A helical minibinder for a streptococcal type VII secretion protein

The binder covered a long, mostly helical surface and adjoining loops on a type VII secretion protein from Streptococcus. It had 78 residues and two helices. All structures and outcomes here were computed, not measured, and real binding may differ.

Target sequence: MGMGVTADLDMLVQAAKETKKVQERLAIQGALSAKQGDWESQSFDLQSRLETKASELQTLAQGTIASELADCFTGQAADSAVAYLAEWPQADFSSLIRA

Starting binder: LEETLKMEEKFLEDVEVQRKMLNSAEKFVKESKEMSKKQKKKTLKNIKKAQKVLKEMENLLKKLKSIYEEFKEVVDHH

Predicted structure:
């Protein structure tokens, strides 16, 4: 109490202002974390759908189409068609999830 | 975040290569004199199905890129 009442009140007002600034900063950080969570959920869904589509495409190109061409041709033509489709690029979308 | 965008651009380039491969296979089958009409119809149907799946993949990759670019803007502004 050795200080004046006015000085004590000013210190309490400053402490309340600093506390409010911290609370506002935490609220902003929480909102940013929520947006990051939404982004991660959407990215995971899209990446999962991409992996499904890539598997379907690989099966069609390297499995179904290559087999049908091999059944219809013999010799060098069949070997070339099978080799061409066997070099089908494989995409690994797991790197988009794991970084 | 930039590394993810670079990987996505690489995947879109791979889609273009795959599209060219399917287009070449389609032309080969259409011009083949060694395939029966029944075999051509079956194989062309499967090639068309593959082209449709590839287009869907392209659309999904573009959506993912748009989401990443939007979030990069948010992160950069804090």
């Amino acid at each position: 109490m050795g200080m004046g009442v006015t000085a004590d009140l000013d210190m309490l007002v400053q402490a309340a202002k600093e506390t409010k600034k911290v609370q506002e900063r935490l609220a902003i950080q929480g909102a940013l974390s929520a947006k990051q969570g939404d982004w991660e959920s959407q990215s995971f869904d899209l990446q999962s759908r991409l992996e499904t589509k890539a598997s379907e495409l690989q099966t069609l190109a390297q499995g179904t189409i290559a087999s049908e061409l091999a059944d219809c041709f013999t010799g060098q033509a069949a070997d070339s068609a099978v080799a061409y489709l066997a070099e089908w690029p494989q995409a690994d979308f797991s790197s988009l999830i794991r970084a | 975040l930039e590394e993810t965008l670079k990987m996505e651009e690489k995947f879109l380039e791979d889609v273009e290569v795959q599209r060219k491969m399917l287009n070449s296979a389609e032309k080969f089958v259409k011009e083949s004199k060694e395939m029966s009409k029944k075999q051509k119809k079956k194989t062309l149907k499967n090639i068309k199905k593959a082209q449709k799946v590839l287009k869907e993949m392209e659309n999904l990759l573009k959506k993912l890129k748009s989401i990443y670019e939007e979030f990069k803007e948010v992160v950069d502004h804090h």

The binder's first helix ran past target Leu96, Trp88 and Phe73, and its second returned from target Cys72 to Gln36. Below, residues belong to the binder unless introduced as the target's.

The first variant had isoleucine in place of Met21, proline in place of Leu60 and isoleucine in place of Leu61. The methionine had touched target Tyr84 and Trp88, and both leucines target Leu50. Predicted affinity held steady, so the starting design stayed. Ile21 added target Leu85 and Ile61 target Phe93, perhaps offsetting a helix-straining proline that lost target Arg49.

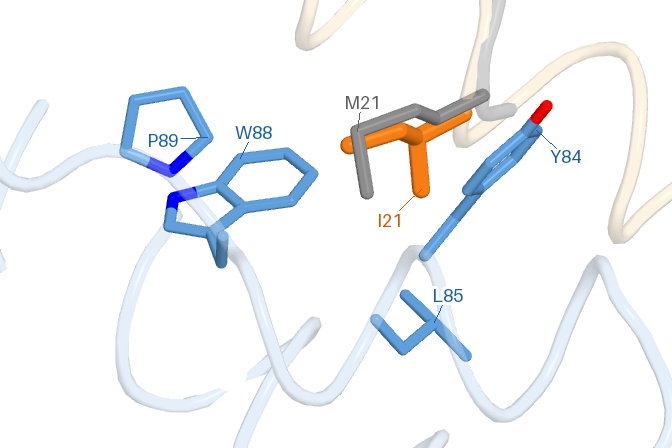
Isoleucine (orange) in place of Met21 (gray), near target Tyr84, Leu85 and Trp88 (blue). Only one of the repeated predictions is pictured each time, with dashes for its possible hydrogen bonds; the text follows the consensus of the predictions, so the two can differ.

Next came valine in place of Leu64, which lay against target Ser43 and Leu46, and histidine in place of Ile67, against target Trp39 and Gln42. The calculation showed no clear preference, and neither was kept. His67 hydrogen-bonded to target Trp39 and Ser43, but the shorter valine lost that serine, possibly cancelling the gain.

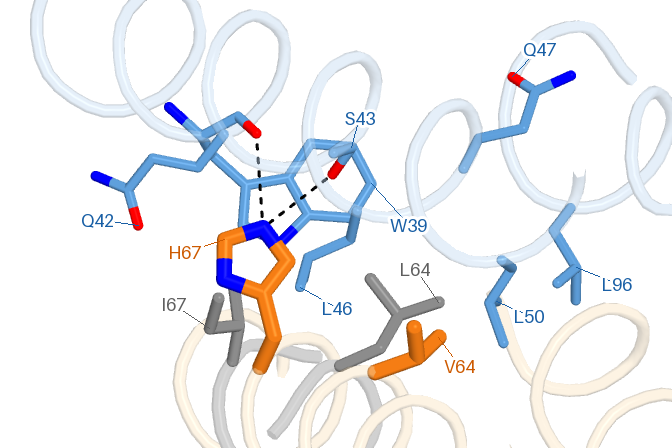
Valine in place of Leu64 and histidine in place of Ile67, near target Trp39, Ser43 and Leu46.

Tyrosine in place of Met57 changed a residue nestled among target Lys53, Ala54, Leu57 and Phe93. Predicted affinity increased, making this the best design so far. The ring retained those partners and reached target Leu50, probably filling the largely nonpolar space between helix and loop more completely.

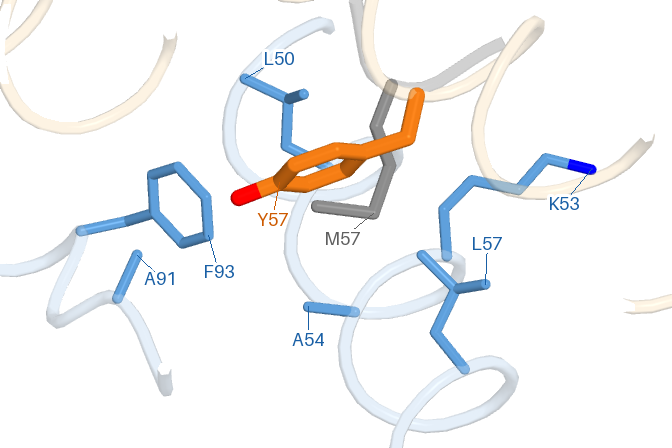
Tyrosine in place of Met57, among target Leu50, Lys53, Leu57 and Phe93.

Onto this design went tyrosine in place of each of Val17, Thr43 and Leu60. The valine had touched target Pro89, the threonine had hydrogen-bonded to target Glu68, and the leucine had met target Arg49 and Leu50. The calculation disfavored the variant. It could not be placed reliably on the target, so crowding by the large rings remained only a guess.

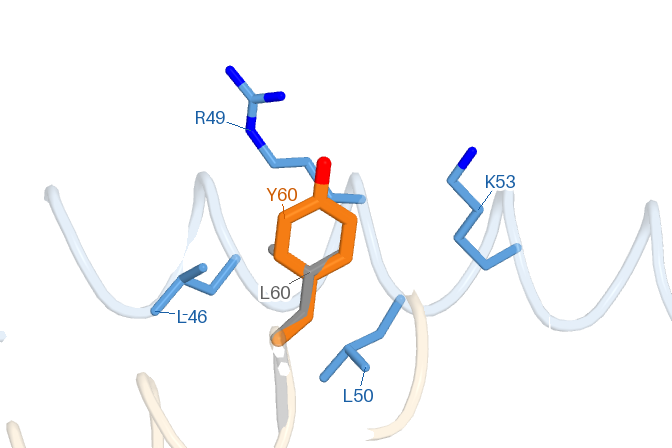
Tyrosine in place of Leu60, near target Arg49 and Leu50.

Another variant put leucine in place of Met21, phenylalanine in place of Tyr57 and aspartate in place of Val74. The originals had lain against target Tyr84 and Trp88, between target Leu50 and Phe93, and loosely near target Lys35, respectively. Predicted affinity decreased. Although Asp74 met target Lys35, Leu21 only grazed the surface and Phe57 lost target Ala54 and Leu57, suggesting looser packing on both helices.

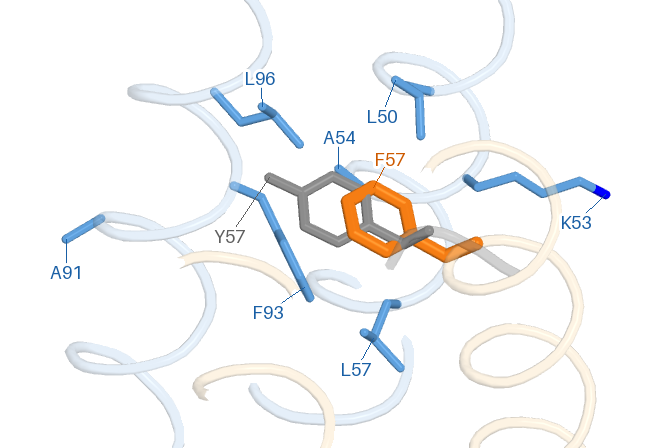
Phenylalanine in place of Tyr57, near target Leu50, Ala54, Leu57 and Phe93.

Glutamate in place of Lys63 reversed a charge beside target Leu46. Predicted affinity barely moved, and lysine stayed. Glutamate touched the same leucine, presumably through the carbon stem that both side chains share.

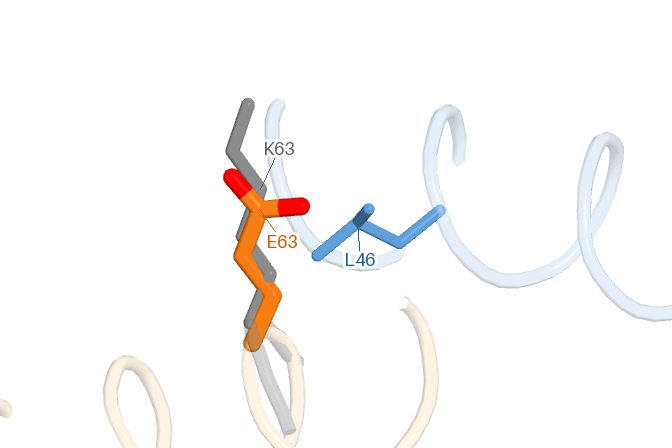
Glutamate in place of Lys63, beside target Leu46.

Serine in place of Lys20 shortened a residue that just brushed target Tyr84. The calculation was indifferent, and the mutation was dropped. Serine's contact was equally marginal, suggesting that this position contributed little.

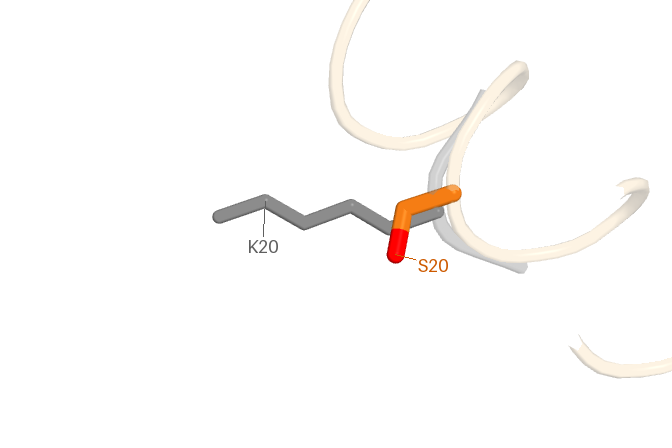
Serine in place of Lys20, with no target residue close enough to show.

Lysine in place of Met7 came with leucine in place of Glu8. The methionine had rested on target Ser95 and Leu96, while the glutamate skimmed the latter. The calculation favored the pair, and both joined Tyr57 in the best design so far. Lys7 hydrogen-bonded to target Ser95 and still touched target Leu96, which Leu8 only grazed. Lysine's polar tip and long stem may have suited this mixed patch, though neither mutation was tested alone.

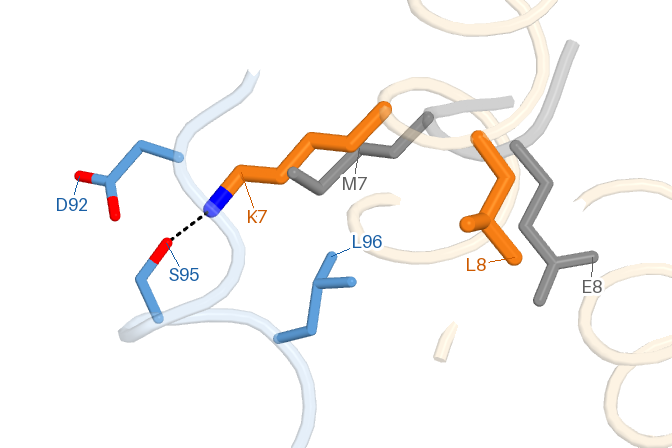
Lysine in place of Met7 and leucine in place of Glu8, near target Ser95 and Leu96.

The next variant carried methionine in place of Gln18, glutamate in place of Tyr57 and tyrosine in place of Leu60. Gln18 had hydrogen-bonded to the backbone of target Pro89, and the other two had flanked target Leu50. Predicted affinity decreased. Tyr60 made broader contact, but Met18 lacked the hydrogen bond and Glu57 kept only target Phe93. A lost bond and a charge in nonpolar surroundings were both plausible costs.

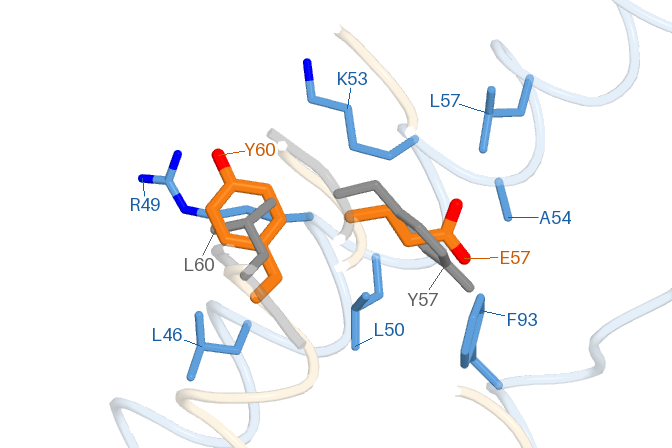
Glutamate in place of Tyr57 and tyrosine in place of Leu60, near target Leu50, Lys53 and Phe93.

Histidine in place of Asn46, glutamine in place of Glu56 and threonine in place of Ile67 followed. The originals had supplied a hydrogen bond to target Glu68, a salt bridge to target Lys53 and packing against target Trp39 and Gln42. With predicted affinity about level, none was retained. Each replacement hydrogen-bonded to an old partner, Thr67 through its backbone, so the exchanges were probably near equivalents.

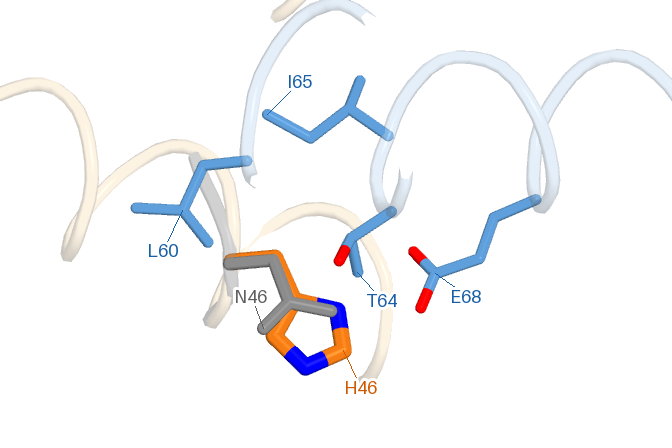
Histidine in place of Asn46, near target Thr64, Ile65 and Glu68.

Tyrosine in place of Phe11 was combined with glutamate in place of Lys63 and phenylalanine in place of Leu64. Phe11 had covered target Ala91, Phe93 and Leu96, and the others had shared target Leu46. The calculation found little difference, and the set was dropped. Tyr11 bonded to the backbone of target Asp92 but left target Leu96, which Phe64 now reached, apparently an even trade.

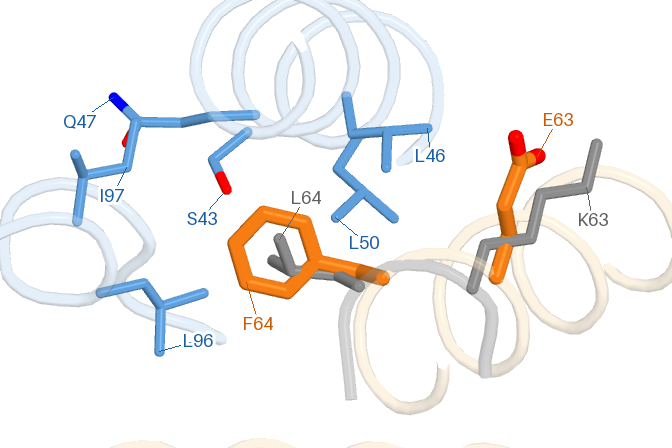
Glutamate in place of Lys63 and phenylalanine in place of Leu64, near target Leu46, Leu50 and Leu96.

A related variant had methionine in place of Phe11, leucine in place of Ile47 and tyrosine in place of Leu64, at sites touching target Phe93, Ile65 and Leu46, respectively. Predicted affinity was essentially unchanged, and nothing was carried forward. Met11 and Leu47 preserved the old contacts. Tyr64 added target Gln47 and Leu96, and the contacts did not explain why this brought no benefit.

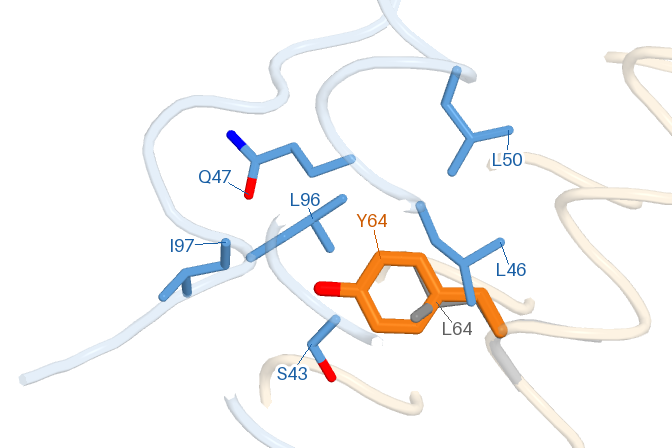
Tyrosine in place of Leu64, near target Gln47, Leu50 and Leu96.

Then came histidine in place of Met21, tyrosine in place of Leu22 and glutamate in place of Leu60. The first two sites had pressed on target Trp88, the third on target Arg49 and Leu50. This combination was disfavored by the calculation. Glu60 formed a salt bridge with target Arg49, but His21 and Tyr22 both left the tryptophan and Gln18 lost its hydrogen bond, losses that likely outweighed the new charge pair.

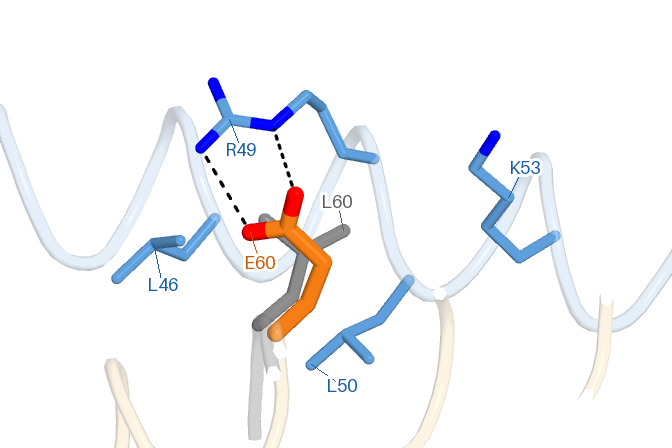
Glutamate in place of Leu60, near target Leu46, Arg49 and Leu50.

Asparagine in place of Asp14, beside target Pro89, accompanied aspartate in place of Phe71, which leaned on target Gln36 and Trp39. Predicted affinity decreased. Asn14 kept its partner, whereas Asp71 lost target Gln36. Trading a broad ring for a small charged group seemed the likelier cause, although that mutation was not isolated.

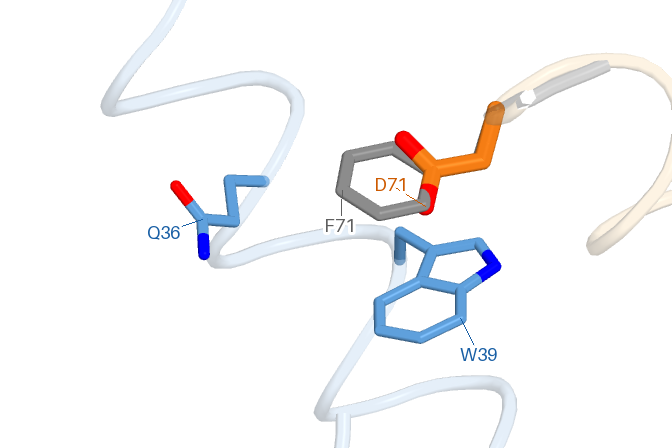
Aspartate in place of Phe71, near target Gln36 and Trp39.

Glutamate in place of Lys63, still beside target Leu46, was tried alone again, now with Lys7 and Leu8 present. Predicted affinity stayed about the same, and Lys63 remained. The leucine contact persisted, and a new salt bridge from Glu70 to target Lys35 apparently added little.

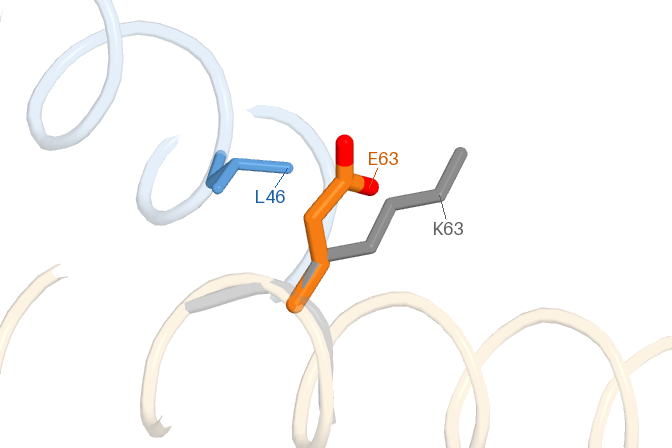
Glutamate in place of Lys63, next to target Leu46.

Another variant brought methionine in place of Phe28, threonine in place of Tyr68 and tyrosine in place of Phe71. Phe28 had touched target Leu69 and Phe73, Tyr68 target Ser43, and Phe71 target Gln36 and Trp39. Predicted affinity increased, and all three entered the best design so far. Met28 settled against target Phe73, Ala77 and Ala81, Thr68 hydrogen-bonded to target Trp39, and Tyr71 extended its reach to target Lys35. A closer fit at either end of the interface could have been responsible.

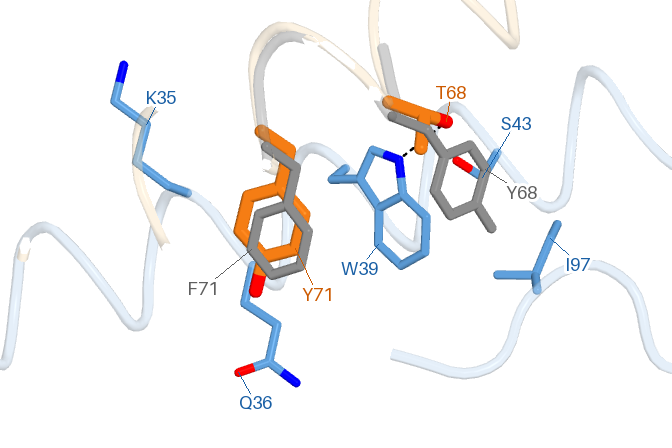
Threonine in place of Tyr68 and tyrosine in place of Phe71, near target Lys35, Gln36 and Trp39.

That design then received isoleucine in place of Gln18, arginine in place of Lys49 and arginine in place of Tyr71. Gln18 had bonded to target Pro89, Lys49 had touched target Leu60, and Tyr71 had spanned target Lys35, Gln36 and Trp39. Predicted affinity decreased sharply. Arg49 kept its contact, but Ile18 could not make the hydrogen bond, Arg71 retained only the tryptophan, and Thr68 lost its bond. Weakening two separate patches probably compounded the damage.

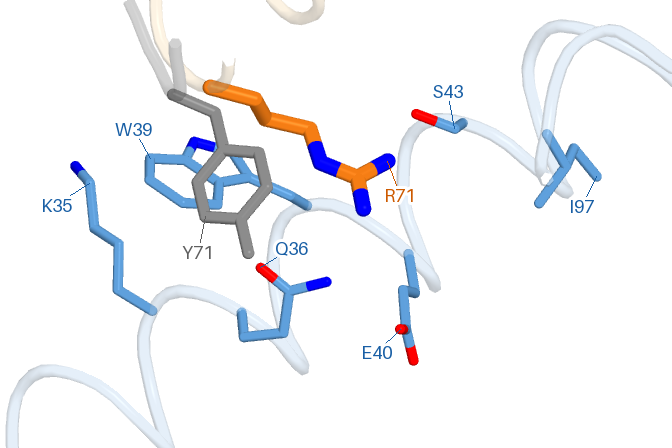
Arginine in place of Tyr71, near target Lys35, Gln36 and Trp39.

The best design overall carried Lys7, Leu8, Met28, Tyr57, Thr68 and Tyr71. The calculation strongly favored it over the start and modelled its interface with confidence.

Final binder: LEETLKKLEKFLEDVEVQRKMLNSAEKMVKESKEMSKKQKKKTLKNIKKAQKVLKEYENLLKKLKSITEEYKEVVDHH

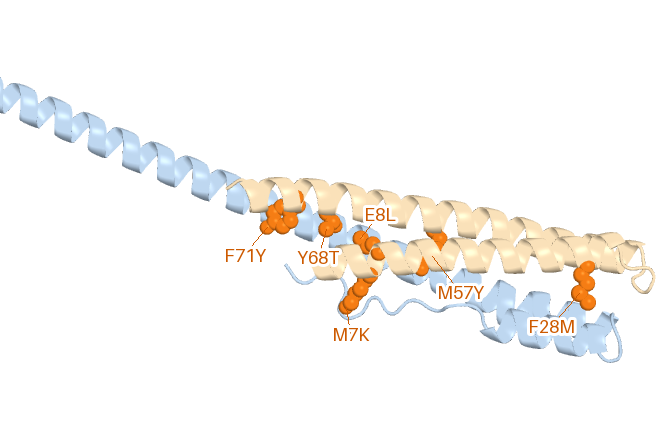
The final complex, with the target pale blue, the binder pale orange and side chains differing from the start as orange spheres.

Against this target, the predictions favored tyrosine at binder position 57, between target Leu50 and Phe93, the only gain traced to a single mutation. They also favored an aromatic ring at 71 beside target Trp39, glutamine at 18 bonding to the backbone of target Pro89, and nonpolar residues at 21 and 22 that stayed against target Trp88. Lys7 with Leu8, and Met28 with Thr68 and Tyr71, were favored as groups, while positions 11, 20, 63, 64 and 67 tolerated the changes tried.

The choices to avoid, all inferred from combined mutations, were charge at 57 or 71, a nonpolar residue at 18, and possibly tyrosine at 60. An extra salt bridge or hydrogen bond did not reliably increase predicted affinity, especially when existing packing was lost.